# Recognition of a HIRAN domain protein by a nanobody

The target was a HIRAN domain-containing protein from Gulosibacter macacae, and the sequence used may represent a single domain of it. Its binding site consisted mostly of loops rich in charged residues, together with strands that offered hydrophobic and aromatic side chains.

Target sequence: MLADSRVTRRRKKLDDLQVVDLSGLDTIRQKVKGVSFYLSVNERKHAVANSFMLVRDPRNEYDSNAVGVYSPEGRQVGHVSASRAVILAPEFDRIGADAYRVSGAPPNTEGSVVPFIDLPTAPAIRAFAAAWIAGDASGVAD

The binder was a nanobody of 114 residues, which began as: QVQLVETGGGLVQPGGSLRLSCTASGFTFSGYIMTWYRQAPGKQRELVAVITSSGSYTNYTDSVRGRFTISRDNTKNMVYLQMNSLKPEDTAVYYCNVFGSNSWGQGTQVTVSS

The predicted pose of the binder on its target:
Amino acid sequence: MLADSRVTRRRKKLDDLQVVDLSGLDTIRQKVKGVSFYLSVNERKHAVANSFMLVRDPRNEYDSNAVGVYSPEGRQVGHVSASRAVILAPEFDRIGADAYRVSGAPPNTEGSVVPFIDLPTAPAIRAFAAAWIAGDASGVAD
Amino acid sequence: QVQLVETGGGLVQPGGSLRLSCTASGFTFSGYIMTWYRQAPGKQRELVAVITSSGSYTNYTDSVRGRFTISRDNTKNMVYLQMNSLKPEDTAVYYCNVFGSNSWGQGTQVTVSS
Repeated sequence: MLADSRVTRRRKKLDDLQVVDLSGLDTIRQKVKGVSFYLSVNERKHAVANSFMLVRDPRNEYDSNAVGVYSPEGRQVGHVSASRAVILAPEFDRIGADAYRVSGAPPNTEGSVVPFIDLPTAPAIRAFAAAWIAGDASGVAD
Repeated sequence: QVQLVETGGGLVQPGGSLRLSCTASGFTFSGYIMTWYRQAPGKQRELVAVITSSGSYTNYTDSVRGRFTISRDNTKNMVYLQMNSLKPEDTAVYYCNVFGSNSWGQGTQVTVSS
């Protein structure tokens, strides 16, 4: 039975951002896109983060599936590639969190001049979102 | 050194409006998620609104959703909170902040009272 999209789910109270950790899922490592728009050469040289927050960017003028990539300190460092964003955005919208934490690597890792992010595979994020929705529906029945 | 200056608070009757402003300096403002918090007397500081670096994603605590609007102007290093349909329970000191930061300004007092 497909989950009913009209089932009302309680949003968690916003005492802080709701961050859902995806770092335990099966992933494929990808380069962050558009980094030069967000970080100077000097900032890239000093970047050390090995985890990132993914934040939906649904009002992006160029891509309604856009997903921004942020450092743990809340600095935007780029975007998820368009090809991966088309897979992830619908599932993130089903989950409805403010941000999604993933692992990754800073610039100058494996010869890259931009950071890496470890993005869930399509099967992994689809299974996670389905389980998330099922858990929220059970929580509402309490 | 991060510096945040909140302005625009005041005394207003229920149902009124105020626009808060936050001027930021000491960091690359346009690259950061910005937030508004509020703290009522005797209560813990609570998140009110969040806005991403470009302004394309915003979110709000349930009690203000539909009444408050967060926005930003990256050319002026400003973040704003438009507060409409104000209620007495909105009475608090309002603070802007960089996401995850321990650097707080003085805040601006909002008092909603008949």

Residues are numbered sequentially along each chain, not by an antibody scheme, and CDR1 to CDR3 are the nanobody's variable loops. Every structure and effect described here was computed rather than measured. Each candidate was made by mutating the running best, the most favorable binder up to that point.

## The three binding loops

The first candidate combined Y32N in CDR1 with S53Y in CDR2, and in the modelled complex it bound less favorably than the starting design. The binder's Tyr32 had rested against target Gly74 and Arg75, while its Ser53 had hydrogen-bonded to target Tyr70 and Gln76. The mutant could not be placed reliably on the target, so its contacts were unknown, and neither mutation could be blamed alone.

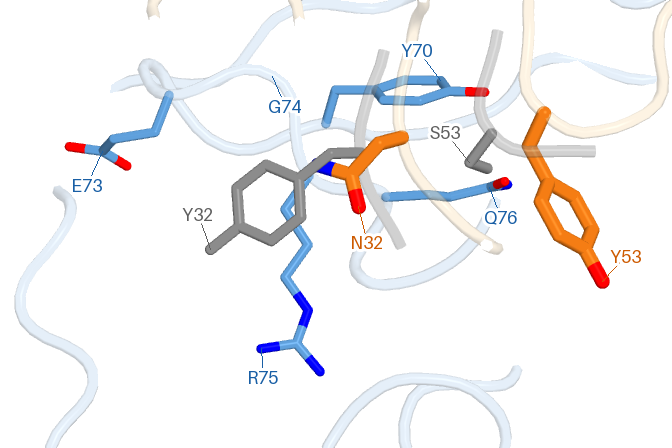
Mutations Y32N and S53Y near target Tyr70, Gly74, Arg75 and Gln76, with old side chains in gray, new ones in orange and target residues in blue. Here and below, any dashes link polar atoms that lie close in one sampled model; a bond that most other predictions lack is treated as absent in the text.

Following G100S in CDR3, the target was predicted to be bound far better than by the starting design. Neither glycine nor serine at this position kept a steady contact with the target, but the binder's Tyr32 and Phe99 both gained packing against target Glu73. Serine allows fewer backbone conformations than glycine, so it may have steadied the loop and positioned nearby side chains. This candidate became the running best.

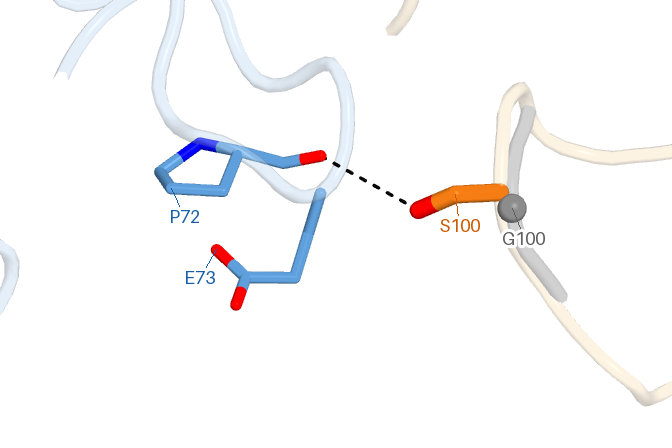
Mutation G100S, shown with target Pro72 and Glu73.

With S56R in CDR2, the modelled binder appeared to hold the target less tightly. Its Ser56 had made a side-chain hydrogen bond to target Asp57 and a backbone hydrogen bond to target Arg59. Arginine kept the backbone bond, formed a salt bridge with Asp57 and lay against the target loop as far as Asn60. Elsewhere, however, the binder's Tyr32 and Phe99 lost their packing on target Glu73. Pairing the charges evidently did not repay the cost of accommodating a long side chain, and serine stayed.

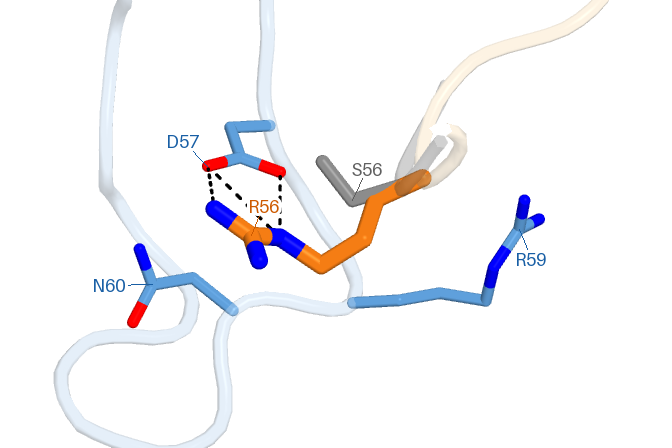
Mutation S56R beside target Asp57, Arg59 and Asn60.

The candidate carrying G31S in CDR1 and S56G in CDR2 showed a gain in predicted affinity. The binder's Ser31 kept the backbone hydrogen bond to target Gln76 that glycine had made, while its Gly56 gave up serine's bonds and only grazed target Asp57, Pro58 and Arg59. The new contacts came from neighbors in CDR2: Thr52 packed against target Val55, Ser53 added a backbone hydrogen bond to target Tyr70, and Ser54 bonded to target Asp57. The binder's Tyr32 lost touch with target Glu73. CDR2 may have settled more comfortably, although this comparison could not separate the two mutations. Both were carried forward.

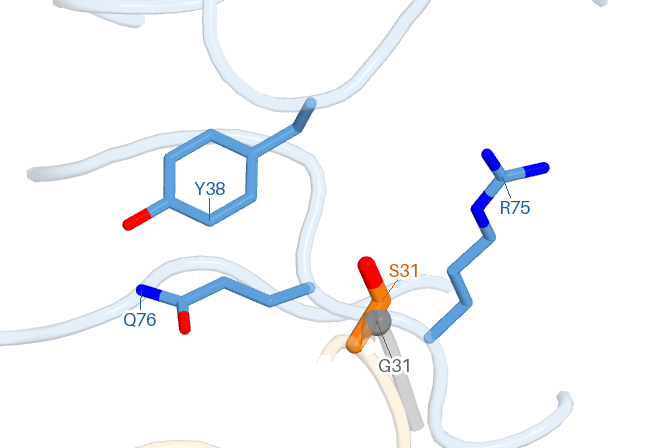
Mutation G31S, shown with target Tyr38, Arg75 and Gln76.

In the computed complex, the CDR3 reversion S100G bound far less favorably than the running best. Again neither residue had a lasting contact with the target, but the adjacent Phe99 of the binder lost its packing against target Glu73 and Gly74. This supported an indirect role for Ser100 in holding its aromatic neighbor in place, and the serine was retained.

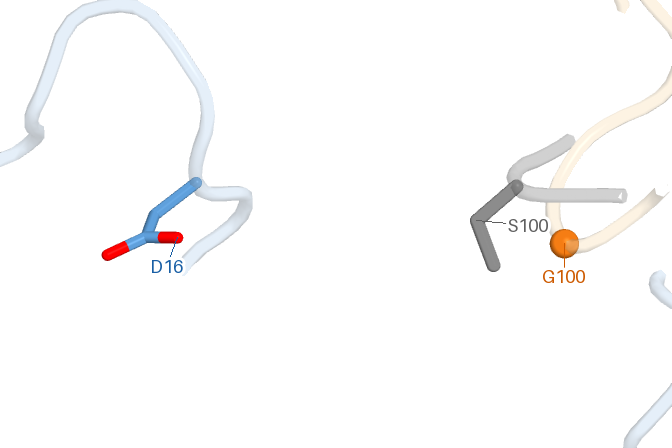
Mutation S100G, shown with target Asp16.

## CDR2 and the surface around target Asp57 and Asp98

After G56Y, the target was expected to be bound less well than by the running best. Where glycine had hardly met the target, tyrosine leaned on its Asp57, Arg59 and Asn60 and made a backbone hydrogen bond to Arg59. The bond from binder Ser54 to target Asp57 disappeared, suggesting that the ring won its contacts at a neighbor's expense.

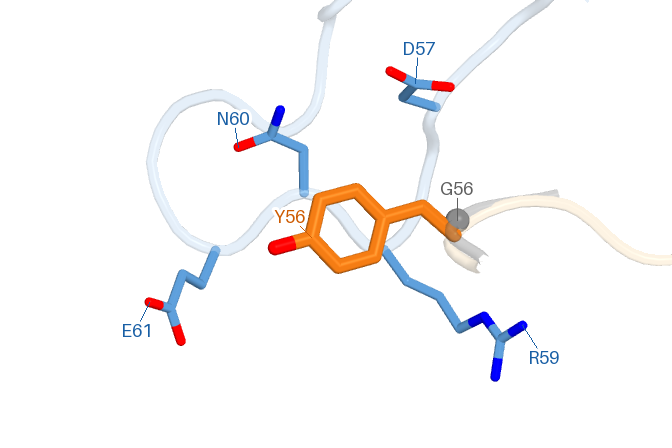
Mutation G56Y beside target Asp57, Arg59, Asn60 and Glu61.

With Y57F, the binder was predicted to hold the target far less tightly. Its Tyr57 had packed against target Val55 and Asp98 and hydrogen-bonded to Asp98. Phenylalanine preserved the packing but lacked the hydroxyl needed for the bond. A phenolic hydroxyl is a good donor to a carboxylate, and its removal probably left the target's acid beside a nonpolar ring and short of a partner.

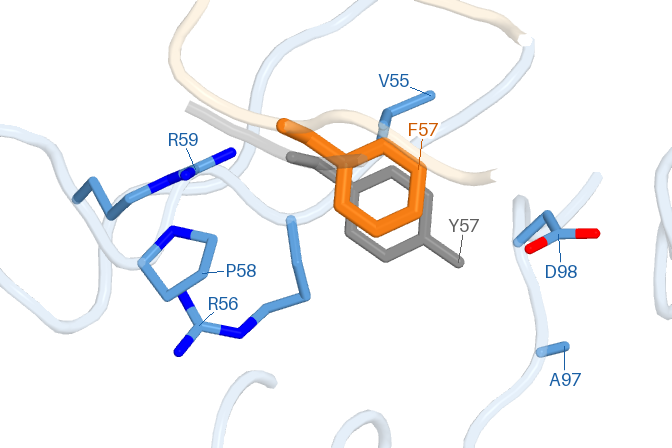
Mutation Y57F among target Val55, Pro58, Ala97 and Asp98.

Pairing G55E with Y57W brought a large loss in computed affinity. In the running best, binder Gly55 had made a backbone hydrogen bond to target Arg59, and binder Tyr57 had engaged target Val55 and Asp98. No trustworthy arrangement emerged for the mutant complex. Losing the tyrosine hydroxyl was a plausible cause, but so was adding a negative charge near an acidic target loop.

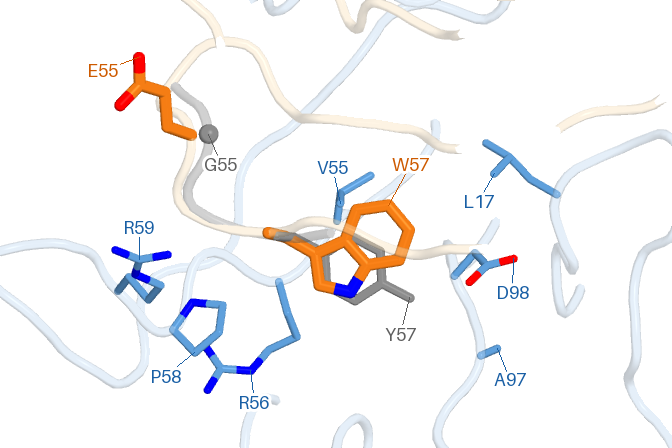
Mutations G55E and Y57W, shown with target Val55, Pro58, Arg59 and Asp98.

Modelled with the target, the G56W candidate bound far less favorably than the running best. Tryptophan replaced glycine's glancing contact with packing against target Asp57 and Asn60 and a backbone hydrogen bond to target Arg59. Meanwhile the binder's Thr52, Ser53 and Ser54 lost the contacts they had gained when Gly56 arrived. As with arginine and tyrosine, bulk here seemed to disturb the fit elsewhere.

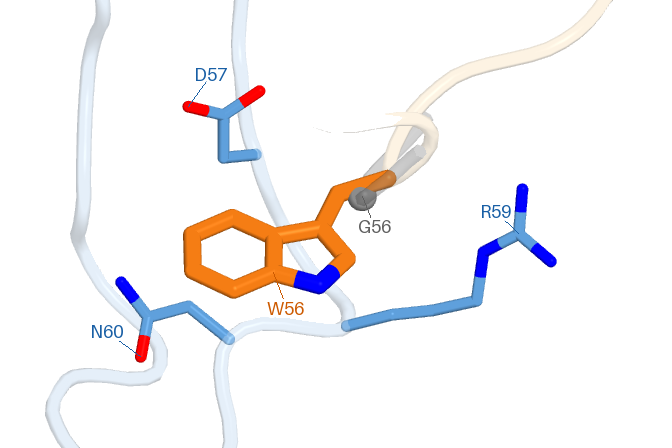
Mutation G56W beside target Asp57, Arg59 and Asn60.

Following S53H, the target was predicted to be bound far worse. Histidine, like serine, hydrogen-bonded to target Tyr70 and Gln76, but it lost the backbone bond to Tyr70 and packed against Gln76 in place of Tyr70. The position probably suited a small polar group that let the backbone approach closely, a reading also compatible with the earlier candidate containing S53Y.

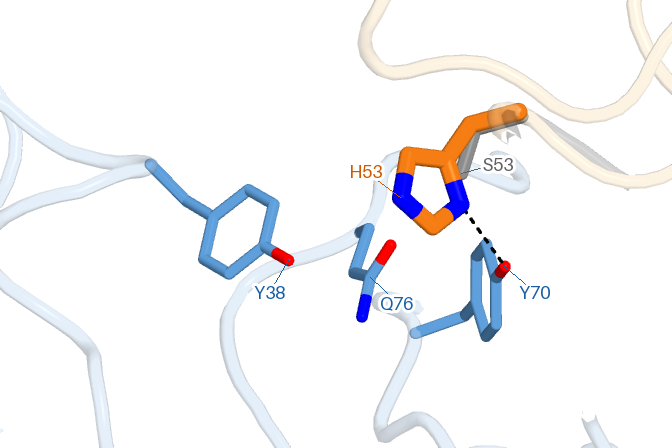
Mutation S53H near target Tyr38, Tyr70 and Gln76.

With T52N, the binder appeared in the prediction to grip the target far more tightly. Threonine had rested on target Val55, whereas asparagine hydrogen-bonded to target Asp57, a natural partner for an amide donor. The binder's Gly56 gained a backbone-to-backbone bond with target Arg59 and its Tyr57 gained packing against target Pro58, although its Ser53 lost the backbone bond to target Tyr70. The new polar anchor may have drawn the two loops into closer register. This candidate became the running best.

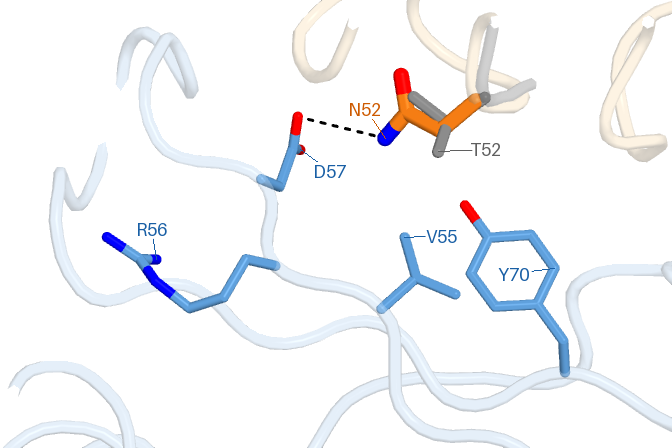
Mutation T52N among target Val55, Arg56, Asp57 and Tyr70.

The reversion G56S produced a loss in predicted affinity. In place of glycine's backbone-to-backbone bond with target Arg59, serine hydrogen-bonded to target Asp57, made a backbone bond to Arg59 and packed against both. Binder Gly55 also bonded to Arg59, but framework Leu47 lost its backbone bond to target Asp15. This single mutation showed that glycine was preferred in its own right, at least alongside Asn52, perhaps because even a small side chain shifted how the nanobody sat.

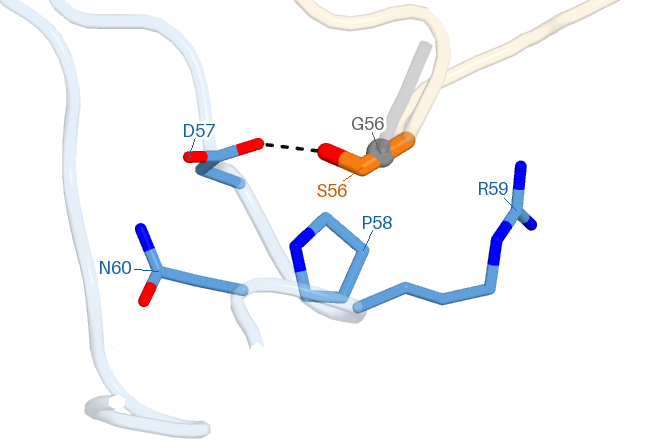
Mutation G56S beside target Asp57, Pro58, Arg59 and Asn60.

## CDR1 and the base of CDR2

In the modelled complex, the CDR1 mutant I33F bound far less favorably than the running best. Isoleucine had lain against target Tyr70, with its backbone bonded to that of target Gly74. Phenylalanine kept these contacts and also reached target Val55, but the bond from binder Asn52 to target Asp57 was lost. The larger ring may have crowded the space that CDR2 needed.

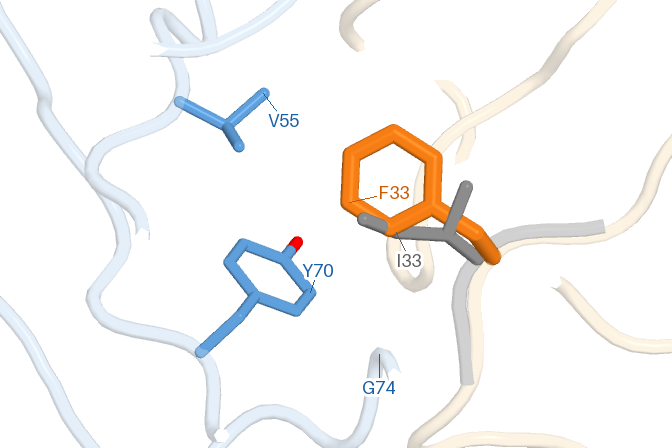
Mutation I33F near target Val55, Tyr70 and Gly74.

After V50N at the base of CDR2, the target was expected to be bound less well. Both side chains touched target Leu17, but a polar amide is generally a poorer partner for leucine than valine is, which may explain the decline. The binder also lost the backbone bond from its Leu47 to target Asp15 and the packing of its Phe99 against target Glu73.

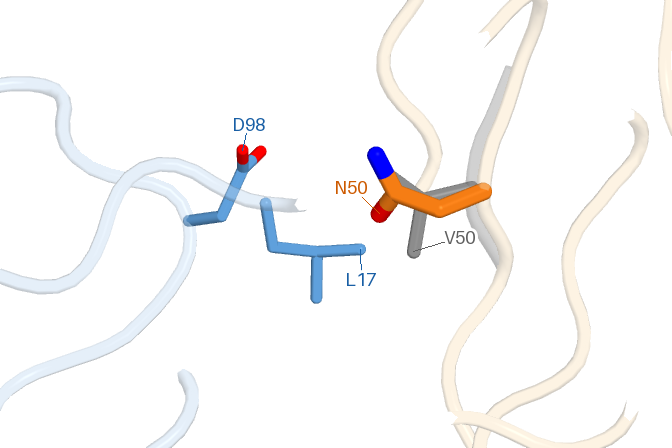
Mutation V50N, shown with target Leu17 and Asp98.

With S31Q in CDR1, the binder was predicted to hold the target about as tightly as before. Glutamine kept serine's backbone bond to target Gln76, packed against target Tyr38 and Arg75, and hydrogen-bonded to Arg75 and the backbone of Tyr38. The added contacts brought no clear benefit, possibly because ordering and desolvating a flexible side chain offset them. The running best kept Ser31.

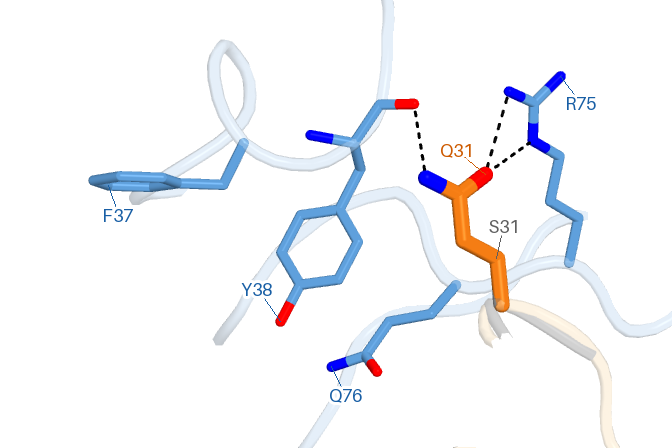
Mutation S31Q near target Phe37, Tyr38, Arg75 and Gln76.

## The interface as a whole

The best design overall was the T52N candidate, which also carried G31S, S56G and G100S. Its interface was modelled with confidence, and its predicted binding was far better than that of the starting nanobody.

Final sequence: QVQLVETGGGLVQPGGSLRLSCTASGFTFSSYIMTWYRQAPGKQRELVAVINSSGGYTNYTDSVRGRFTISRDNTKNMVYLQMNSLKPEDTAVYYCNVFSSNSWGQGTQVTVSS

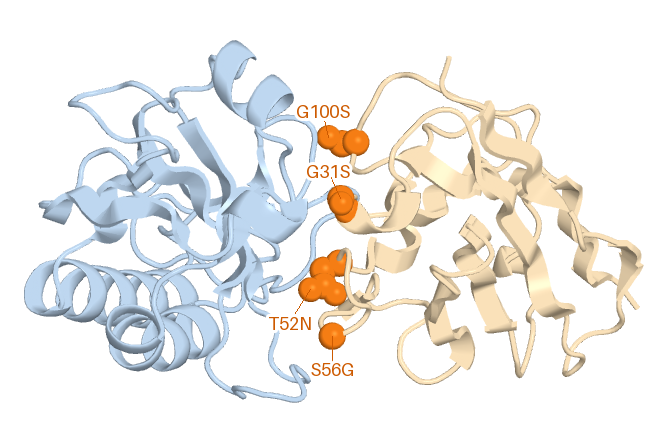
The whole final complex, with the target in pale blue, the binder in pale orange and the side chains that differ from the start as orange spheres.

The predictions favored a compact CDR2 that offered hydrogen-bond donors to the target's acids: Asn52 and Ser54 for target Asp57, and Tyr57, with its hydroxyl, and Asn59 for target Asp98. In the same loop they preferred a small serine at 53, facing target Tyr70 and Gln76, and glycine at 56, against the backbone of target Arg59.

Around that loop, they favored moderately sized hydrophobic side chains, with binder Ile33 on target Tyr70 and binder Val50 on target Leu17. Serine was preferred to glycine at binder position 100, apparently to support Phe99, while position 31 bonded through its backbone and accepted serine or glutamine. The binder's Tyr32, Tyr37, Leu47, Ser54, Asn59 and Phe99 all made contacts but were never varied alone.

The changes to avoid, on these predictions, were extra bulk at binder positions 33, 53 and 56, a polar residue at 50, and removal of the hydroxyl at 57. A side chain that gained contacts of its own was often disfavored when other parts of the binder lost theirs.